# A minibinder against nicotinamide-nucleotide adenylyltransferase, swap by swap

The target, nicotinamide-nucleotide adenylyltransferase: MKRAFYVGRFQPFHYGHEKILNTIAEEVDEVVIGIGSAQKSHSTRDPFTAGERVEMVLKSLENFPIRHYIIPLQDVEYNALWVPHVKSMSPKFDVAYSNNPLVIQLFTEAGIEVRRPAMHERSIYSGTAIRKSMIESKNREWTEYVPPTVAEVIDEVGGICRIKRVSGNDE

The starting binder, 84 residues long: SLEELMKELARKAIRSKKSLHRFYPAKDPTDGEEILADVIVYYHKKSKTYTVDVDLDDDSVFEPVRYLVEYDPDDLENVELIEI

Predicted starting complex, target first:
Amino acid sequence: MKRAFYVGRFQPFHYGHEKILNTIAEEVDEVVIGIGSAQKSHSTRDPFTAGERVEMVLKSLENFPIRHYIIPLQDVEYNALWVPHVKSMSPKFDVAYSNNPLVIQLFTEAGIEVRRPAMHERSIYSGTAIRKSMIESKNREWTEYVPPTVAEVIDEVGGICRIKRVSGNDE
Amino acid sequence: SLEELMKELARKAIRSKKSLHRFYPAKDPTDGEEILADVIVYYHKKSKTYTVDVDLDDDSVFEPVRYLVEYDPDDLENVELIEI
Repeated sequence: MKRAFYVGRFQPFHYGHEKILNTIAEEVDEVVIGIGSAQKSHSTRDPFTAGERVEMVLKSLENFPIRHYIIPLQDVEYNALWVPHVKSMSPKFDVAYSNNPLVIQLFTEAGIEVRRPAMHERSIYSGTAIRKSMIESKNREWTEYVPPTVAEVIDEVGGICRIKRVSGNDE
Repeated sequence: SLEELMKELARKAIRSKKSLHRFYPAKDPTDGEEILADVIVYYHKKSKTYTVDVDLDDDSVFEPVRYLVEYDPDDLENVELIEI
């Protein structure tokens, strides 16, 4: 049995994240999904709480083919303590998936295998681009880039009103 | 360029005495792919200072690059960005 670790901010969870998770599901038996920067919410860059993001991920993975764990992970002050922090909060895992250079370096130095999943259509599936659409668009264009379950969570929490309000002095 | 945007956004924030946020087309330094940079200028009212955060990796759990804005109130064309 091989278990992977994969971390993102999921602000919000989107099809790019889903594609990476589908790749992971083809290569391992279980996955630990870290919700990064779990302490952040109600800002332009971080509009959603960790609990809201847990729900986005959980509902979007209802038919996911492997067992998964969803673990909120707060930031830590020292980068050298980040991997111990992840390991303390997570079920044991054998391999990490990431394209982030610092994540790759920290896991590699800790002796943990790191895999770099292919990243496709980054100009389309980007949390930054999705949040821009939520703030600036007069229609629901942003829903094209997230699973319907994510859109439902965002609507339930009044997410569009929230992000527009917290960003409203950007001009 | 991204640096030019950061300086212009900082000037606008200084003139208005408020925080400003902009999205900017940029290239990921790790692979050269087209991405959308998230640029925020913060106005810190207590210290009367401005900082700029730049984020090129939306899923990173580490702090974005932050700059202190140095400027002359009488000559905003000479804004400088000091990484902190």

The site had two main parts. The binder's three strands lay against a basic surface, formed by target Arg45, Arg122 and the helix bearing Thr128, Arg131 and Lys132. The binder loop from Asp57 to Glu63 reached into a neighboring pocket, polar around target Arg9 and His17 and hydrophobic around target Trp82, Leu102, Val103 and Leu106.

All structures and binding outcomes here came from computational prediction, not from experiment. A script chose the swaps and applied them to the best binder so far, called the working design.

## The first strand and the pocket loop

The first design carried p.Leu20Ile, at a first-strand position where leucine had no consistent contact with the target. Affinity was expected to stay about the same, and the swap was not kept. Isoleucine found no partner either, so exchanging these similar hydrophobic side chains probably mattered little to the interface.

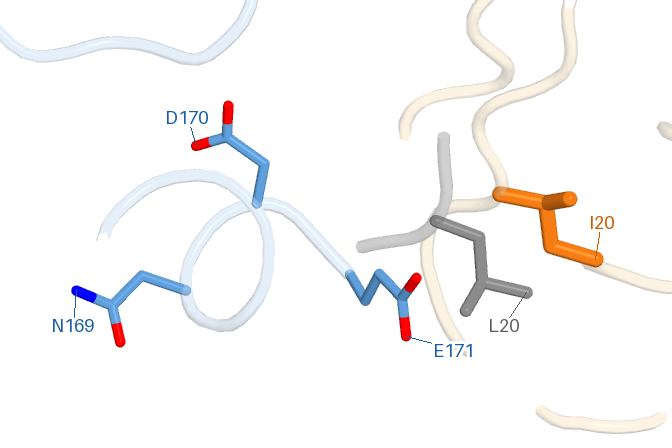
Binder p.Leu20Ile with target Asn169, Asp170 and Glu171; close-ups show the old side chain in gray, the new one in orange and target residues in blue. Each close-up shows one of several predicted models, with close polar atoms joined by dashes; the text goes by what most predictions agree on, which may be fewer bonds.

In the loop, p.Asp58Gln replaced an aspartate that formed salt bridges with target Arg9 and Arg131, lay against Gly127 and hydrogen-bonded to Thr128. Its backbone also bonded to target Arg9. Expected affinity hardly moved, leaving the starting binder in place. Glutamine only grazed target Arg122, but binder Asp55 and Ser60 picked up interactions with target Arg9, which may have compensated.

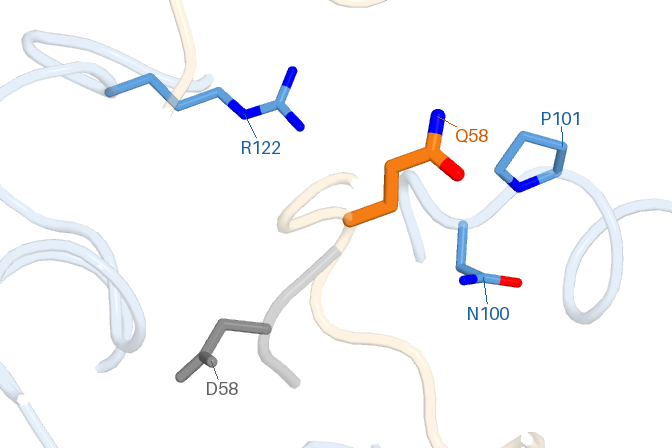
Binder p.Asp58Gln with target Asn100, Pro101 and Arg122, the old binder superimposed on the new pose.

The next design combined p.Asp59Lys and p.Glu63Leu. Binder Asp59 had nestled against target Gly8 and His17, hydrogen-bonding to His17 and the Arg9 backbone, while binder Glu63 sat near the like-charged target Asp75. The pair was expected to reduce affinity greatly and was dropped. The binder could no longer be placed reliably, so its new contacts were unknown. Lysine could not replace aspartate as a hydrogen-bond acceptor, a plausible cause, but neither swap was tested alone.

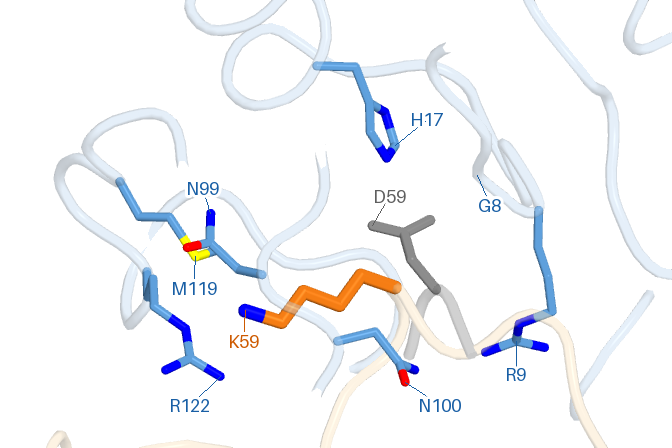
Binder p.Asp59Lys with target residues including Gly8, Arg9 and His17.

Another pair, p.Phe23Asp and p.Val61Lys, changed strand and loop together. Binder Phe23 had rested on target Thr128 and Lys132, and binder Val61 on target Gly36 and Trp82. This design was expected to reduce affinity and was set aside. The binder shifted, its Asp23 brushing target Ser123 and its Lys61 lying against target Asp75. Among other losses, binder Phe62 left target Trp82. Charging two hydrophobic contact points probably disrupted packing, though their shares could not be separated.

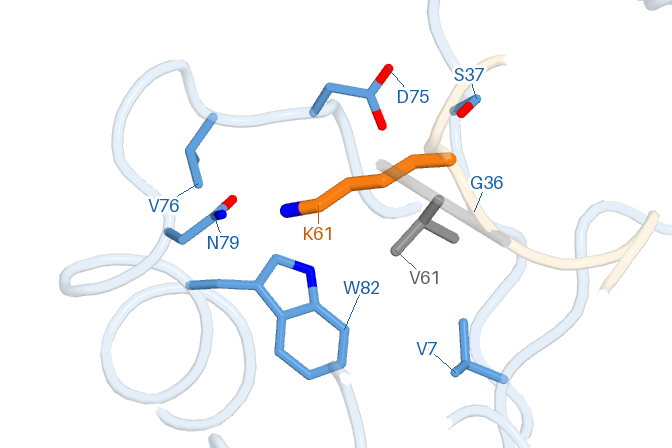
Binder p.Val61Lys with target residues including Gly36, Asp75 and Trp82.

With p.Asp57Leu, leucine replaced a loop aspartate that hydrogen-bonded to target Asn100. The swap was expected to enhance affinity, and this became the working design. Leucine itself only skimmed target Asn100, but other contacts rearranged. Binder Asp55 gained a salt bridge to target Arg9, binder Asp58 traded target Arg9 and Gly127 for Ser126, and binder Leu36 reached target Lys132. The benefit may have been indirect, with a less crowded set of negative charges letting the loop settle differently.

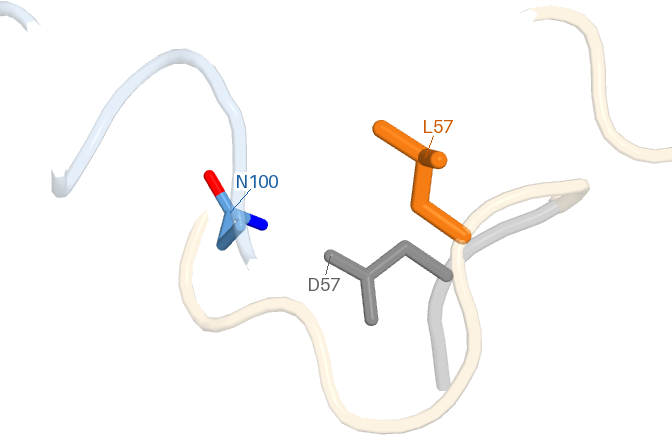
Binder p.Asp57Leu beside target Asn100.

## The sheet and its surroundings

Two alanines came together in p.Glu33Ala and p.Val54Ala. Binder Glu33, on the second strand, had leaned on target Arg122, whereas binder Val54, on the third, had no lasting target contact. Together they were expected to enhance affinity, and both were carried forward. Binder Ala33 scarcely reached target Arg122, and binder Ala54 remained out of contact. Elsewhere, binder Asp28 settled against target Arg122 and binder Ile40 against target Arg45. A small adjustment of the sheet may have helped, but neither swap could be credited alone.

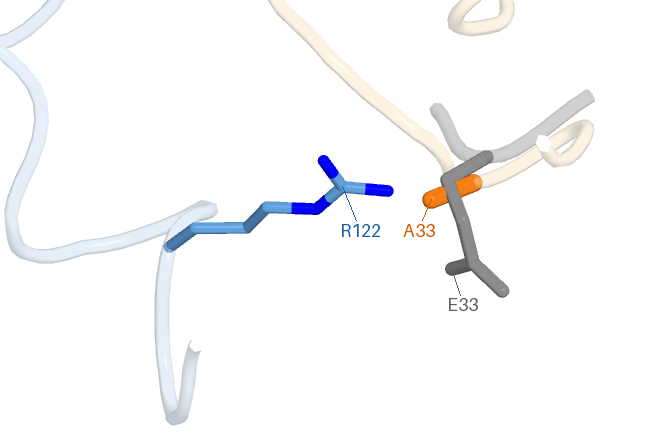
Binder p.Glu33Ala beside target Arg122.

Between the first two strands, p.Thr30Asn changed a residue resting on target Pro101. No appreciable change in affinity was expected, and threonine stayed. Asparagine made the same contact, suggesting that either small polar side chain served here.

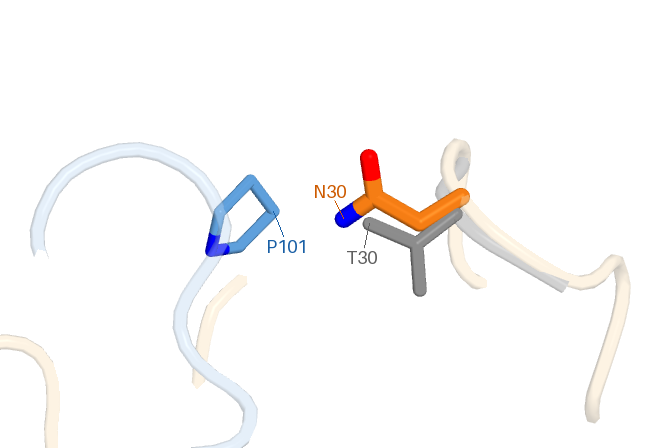
Binder p.Thr30Asn beside target Pro101.

On the second strand, p.Asp38Trp replaced an aspartate that by then formed salt bridges with target Arg45 and Arg131. It also lay against Arg45 and hydrogen-bonded to it through the backbone. The swap was expected to reduce affinity and was discarded. Tryptophan spread across target Thr44, Arg45, Thr128, Arg131 and Ile135, while binder His21, Phe23 and Leu36 each lost some packing. Its broader footprint apparently did not repay the loss of charge pairing and the disturbance to its neighbors.

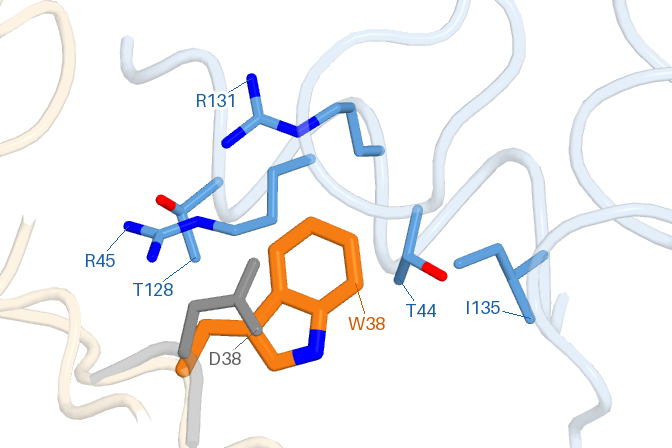
Binder p.Asp38Trp with target Thr44, Arg45, Thr128, Arg131 and Ile135.

The following design joined p.His21Val to p.Pro64Ile. Binder His21 had sat against target Thr44, and binder Pro64 had lightly touched target Arg45. A large reduction in affinity was expected, so neither was kept. No dependable bound arrangement emerged, leaving no contacts to explain the result. Losing the histidine's packing or the proline's restraint on the loop could each have contributed.

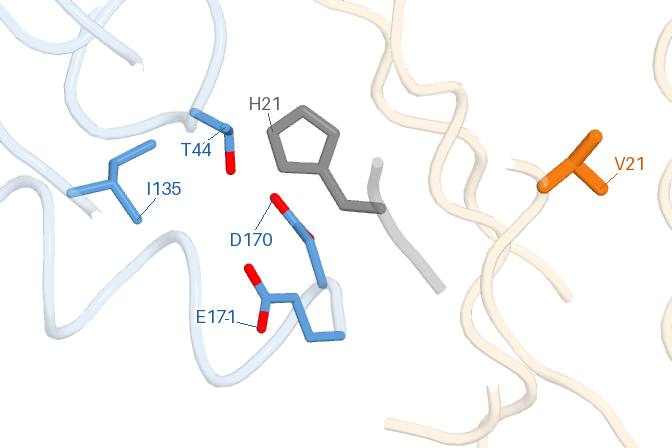
Binder p.His21Val, superimposed on the earlier design's pose, with target Thr44, Ile135, Asp170 and Glu171.

The swaps p.Tyr42Asp and p.Ala54Arg altered the second and third strands. Binder Tyr42 had only brushed target Arg45, and binder Ala54 had no regular partner on the target. This combination was expected to reduce affinity, and the working design stood. Neither new residue held a target contact, while binder Asp28 lost its packing on target Arg122 and binder Asp58 gained some on target Gly127. Those changes explained little; the new charges may have unsettled the binder's own sheet.

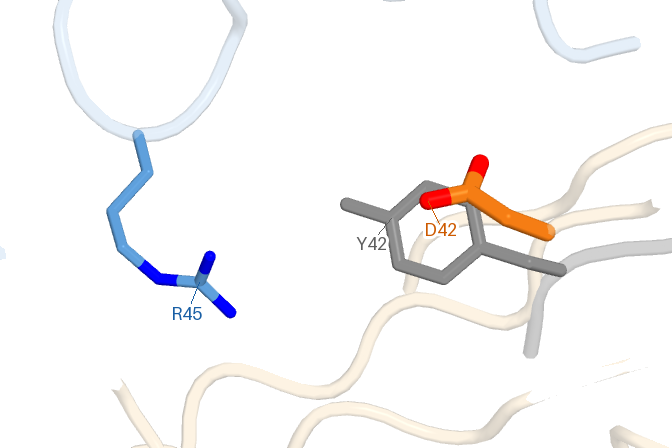
Binder p.Tyr42Asp with target Arg45.

In the binder's helix, p.Ser16Lys replaced a serine with no persistent target contact. Predicted affinity was essentially unchanged, and the swap was left behind. Lysine did form a salt bridge with Glu171, the target's last residue. Such pairs often add little at a chain end, where water and mobility compete with them, and that may have applied here.

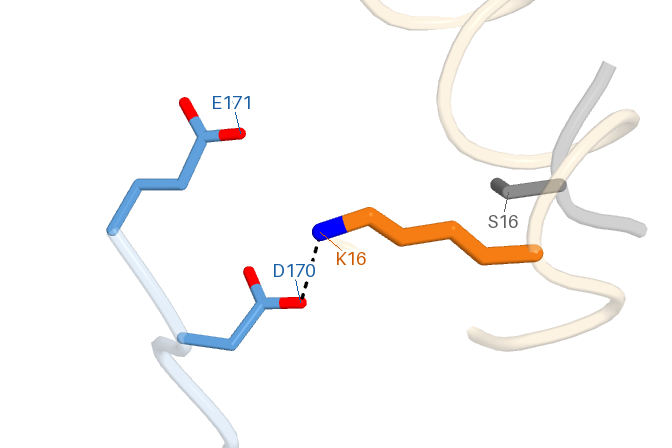
Binder p.Ser16Lys with target Asp170 and Glu171.

## The pocket and the adjoining strands

Back in the loop, p.Val61Pro changed the valine lying against target Gly36 and Trp82. It was expected to enhance affinity and entered the working design. Proline kept the contact with target Trp82 and fitted against Val7 and Val103, although binder Asp28 lost its packing on target Arg122. The compact nonpolar ring probably suited this hydrophobic wall, and its restricted backbone may also have steadied the loop.

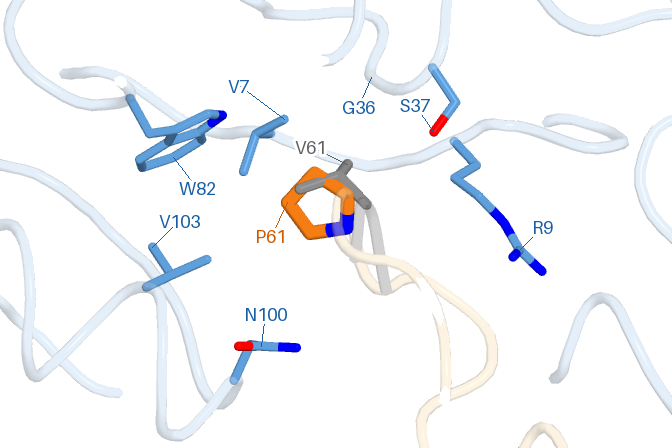
Binder p.Val61Pro with target residues including Val7, Gly36, Trp82 and Val103.

Next came p.Glu34Asp with p.Asp58Tyr. Binder Glu34 had just reached target Ser123. Binder Asp58 now lay against target Ser126 and hydrogen-bonded to Thr128 and the backbone of Gly127 and Thr128. The design was expected to reduce affinity sharply and was rejected. Binder Asp34 remained marginal, but binder Tyr58 lodged among target Met119, Arg122, Tyr125 and Ser126. Meanwhile, binder Asp59 lost its packing on target Gly8 and His17 and its bond to the Arg9 backbone. The bulky ring may have pulled its neighbor out of position, although its effect was not isolated.

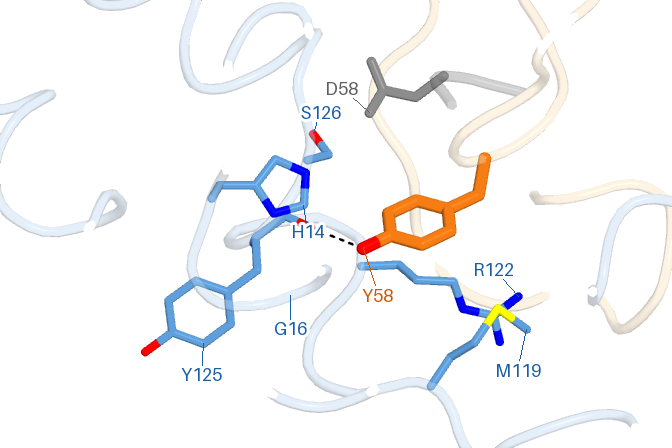
Binder p.Asp58Tyr with target residues including Met119, Arg122, Tyr125 and Ser126, the old binder superimposed on the new pose.

The second-strand swap p.Ile40Thr replaced an isoleucine resting on target Arg45. Expected affinity remained similar, and isoleucine was retained. Threonine made no stable target contact, and binder Pro61 lost its contact with target Trp82. Neither lost contact seemed essential in this setting.

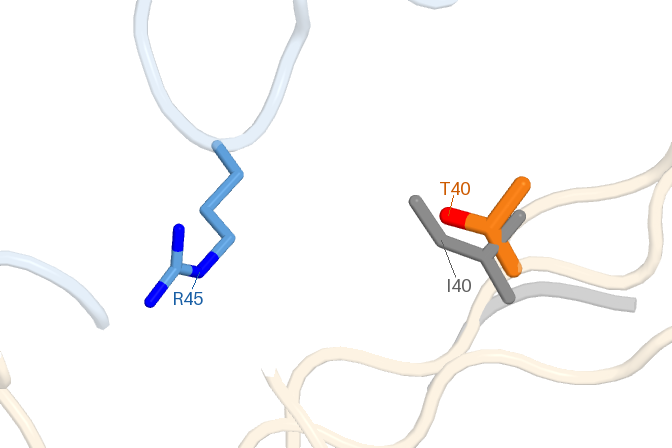
Binder p.Ile40Thr with target Arg45.

Then p.Phe23Asp returned on its own, at a point when the phenylalanine covered target Thr128, Lys132 and Ile135. A steep reduction in affinity was expected, and the swap was dropped. Aspartate lay against target Lys132 and formed a salt bridge with it, but binder Leu36 came away from target Thr128 and Lys132. Even on a basic helix, a matching charge was apparently a poor substitute for a broad hydrophobic contact.

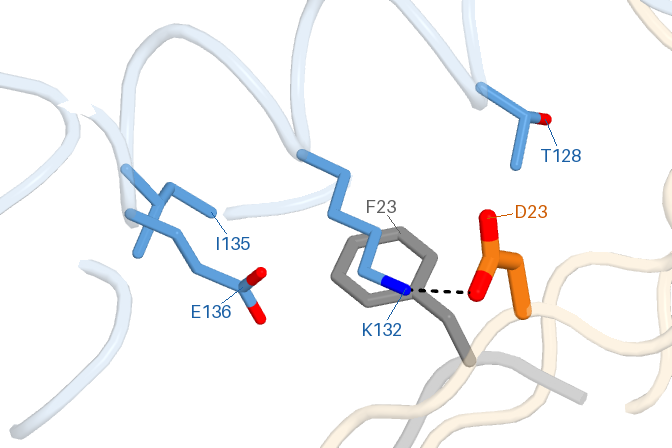
Binder p.Phe23Asp with target Thr128, Lys132, Ile135 and Glu136.

With p.Pro61Ala, alanine replaced the ring seated against target Val7, Trp82 and Val103. This was expected to reduce affinity greatly, so proline stayed. Alanine made only glancing contact with target Val7, Gly36, Ser37, Asp75 and Trp82. Its methyl group was probably too small for the space that valine and proline had occupied, and the loop may also have become more flexible.

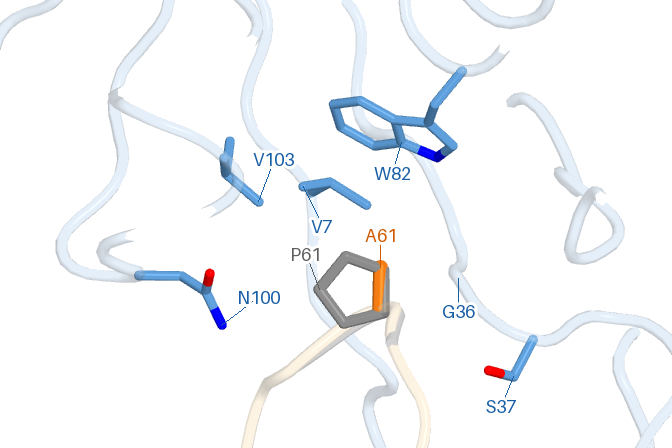
Binder p.Pro61Ala with target residues including Val7, Trp82 and Val103.

The swap p.Asp58Ser revisited the aspartate that touched target Ser126 and hydrogen-bonded to Gly127 and Thr128. Affinity was expected to hold roughly level, and the working design was unchanged. Serine sat against target Gly127 and Thr128, and the backbones of binder Ser58 and Asp59 gained hydrogen bonds to target Arg9. Together with the glutamine result, this suggested that position 58 did not need a negative charge.

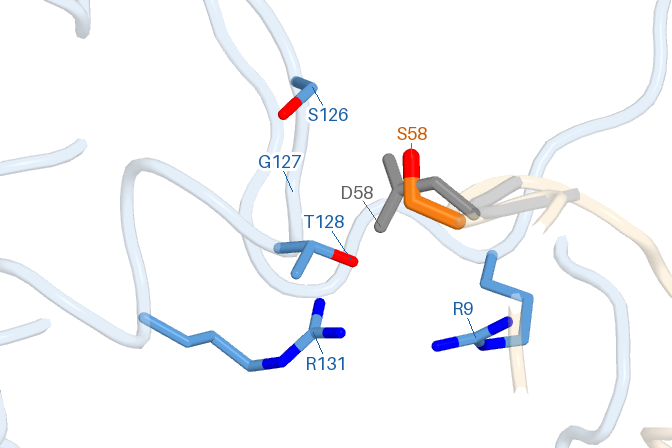
Binder p.Asp58Ser with target Arg9, Ser126, Gly127, Thr128 and Arg131.

## The whole interface

The best design carried p.Glu33Ala, p.Val54Ala, p.Asp57Leu and p.Val61Pro. Together these were expected to enhance affinity greatly over the start, and the interface was predicted with confidence.

Its sequence: SLEELMKELARKAIRSKKSLHRFYPAKDPTDGAEILADVIVYYHKKSKTYTVDADLLDDSPFEPVRYLVEYDPDDLENVELIEI

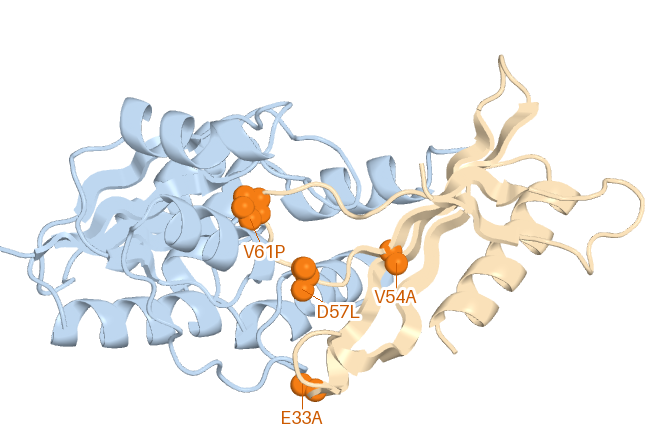
The final complex, with the target in pale blue, the binder in pale orange and side chains that differ from the start as orange spheres.

In the pocket, the predictions favored a loop with both hydrophobic and polar anchors. Binder position 61 did best with proline, ahead of valine and far ahead of alanine. Beside it, binder Phe62, never varied, covered target Trp82, Leu102, Val103 and Leu106. Binder Asp59 supplied a short hydrogen-bond acceptor for target His17 and the Arg9 backbone, though the evidence for its importance came from paired swaps. Binder position 58 tolerated aspartate, glutamine or serine, and position 57 favored leucine over aspartate.

On the sheet, the predictions favored a broad hydrophobic side chain at binder position 23, which joined binder Leu36 on the target helix, and aspartate at binder position 38 facing target Arg45. Binder Asp53 and Asp55 paired with target Arg45 and Arg9 respectively, and binder Asp28 and Asp31 with target Arg122, although none of these four was varied. Binder His21 rested on target Thr44.

The clearest things to avoid in the binder were aspartate at 23, tryptophan at 38 and alanine at 61. Lysine at 59 or 61 and tyrosine at 58 were suspect from paired swaps. Overall, the predictions favored keeping the hydrophobic patches covered and the pocket loop seated over adding an exposed salt bridge or a larger side chain.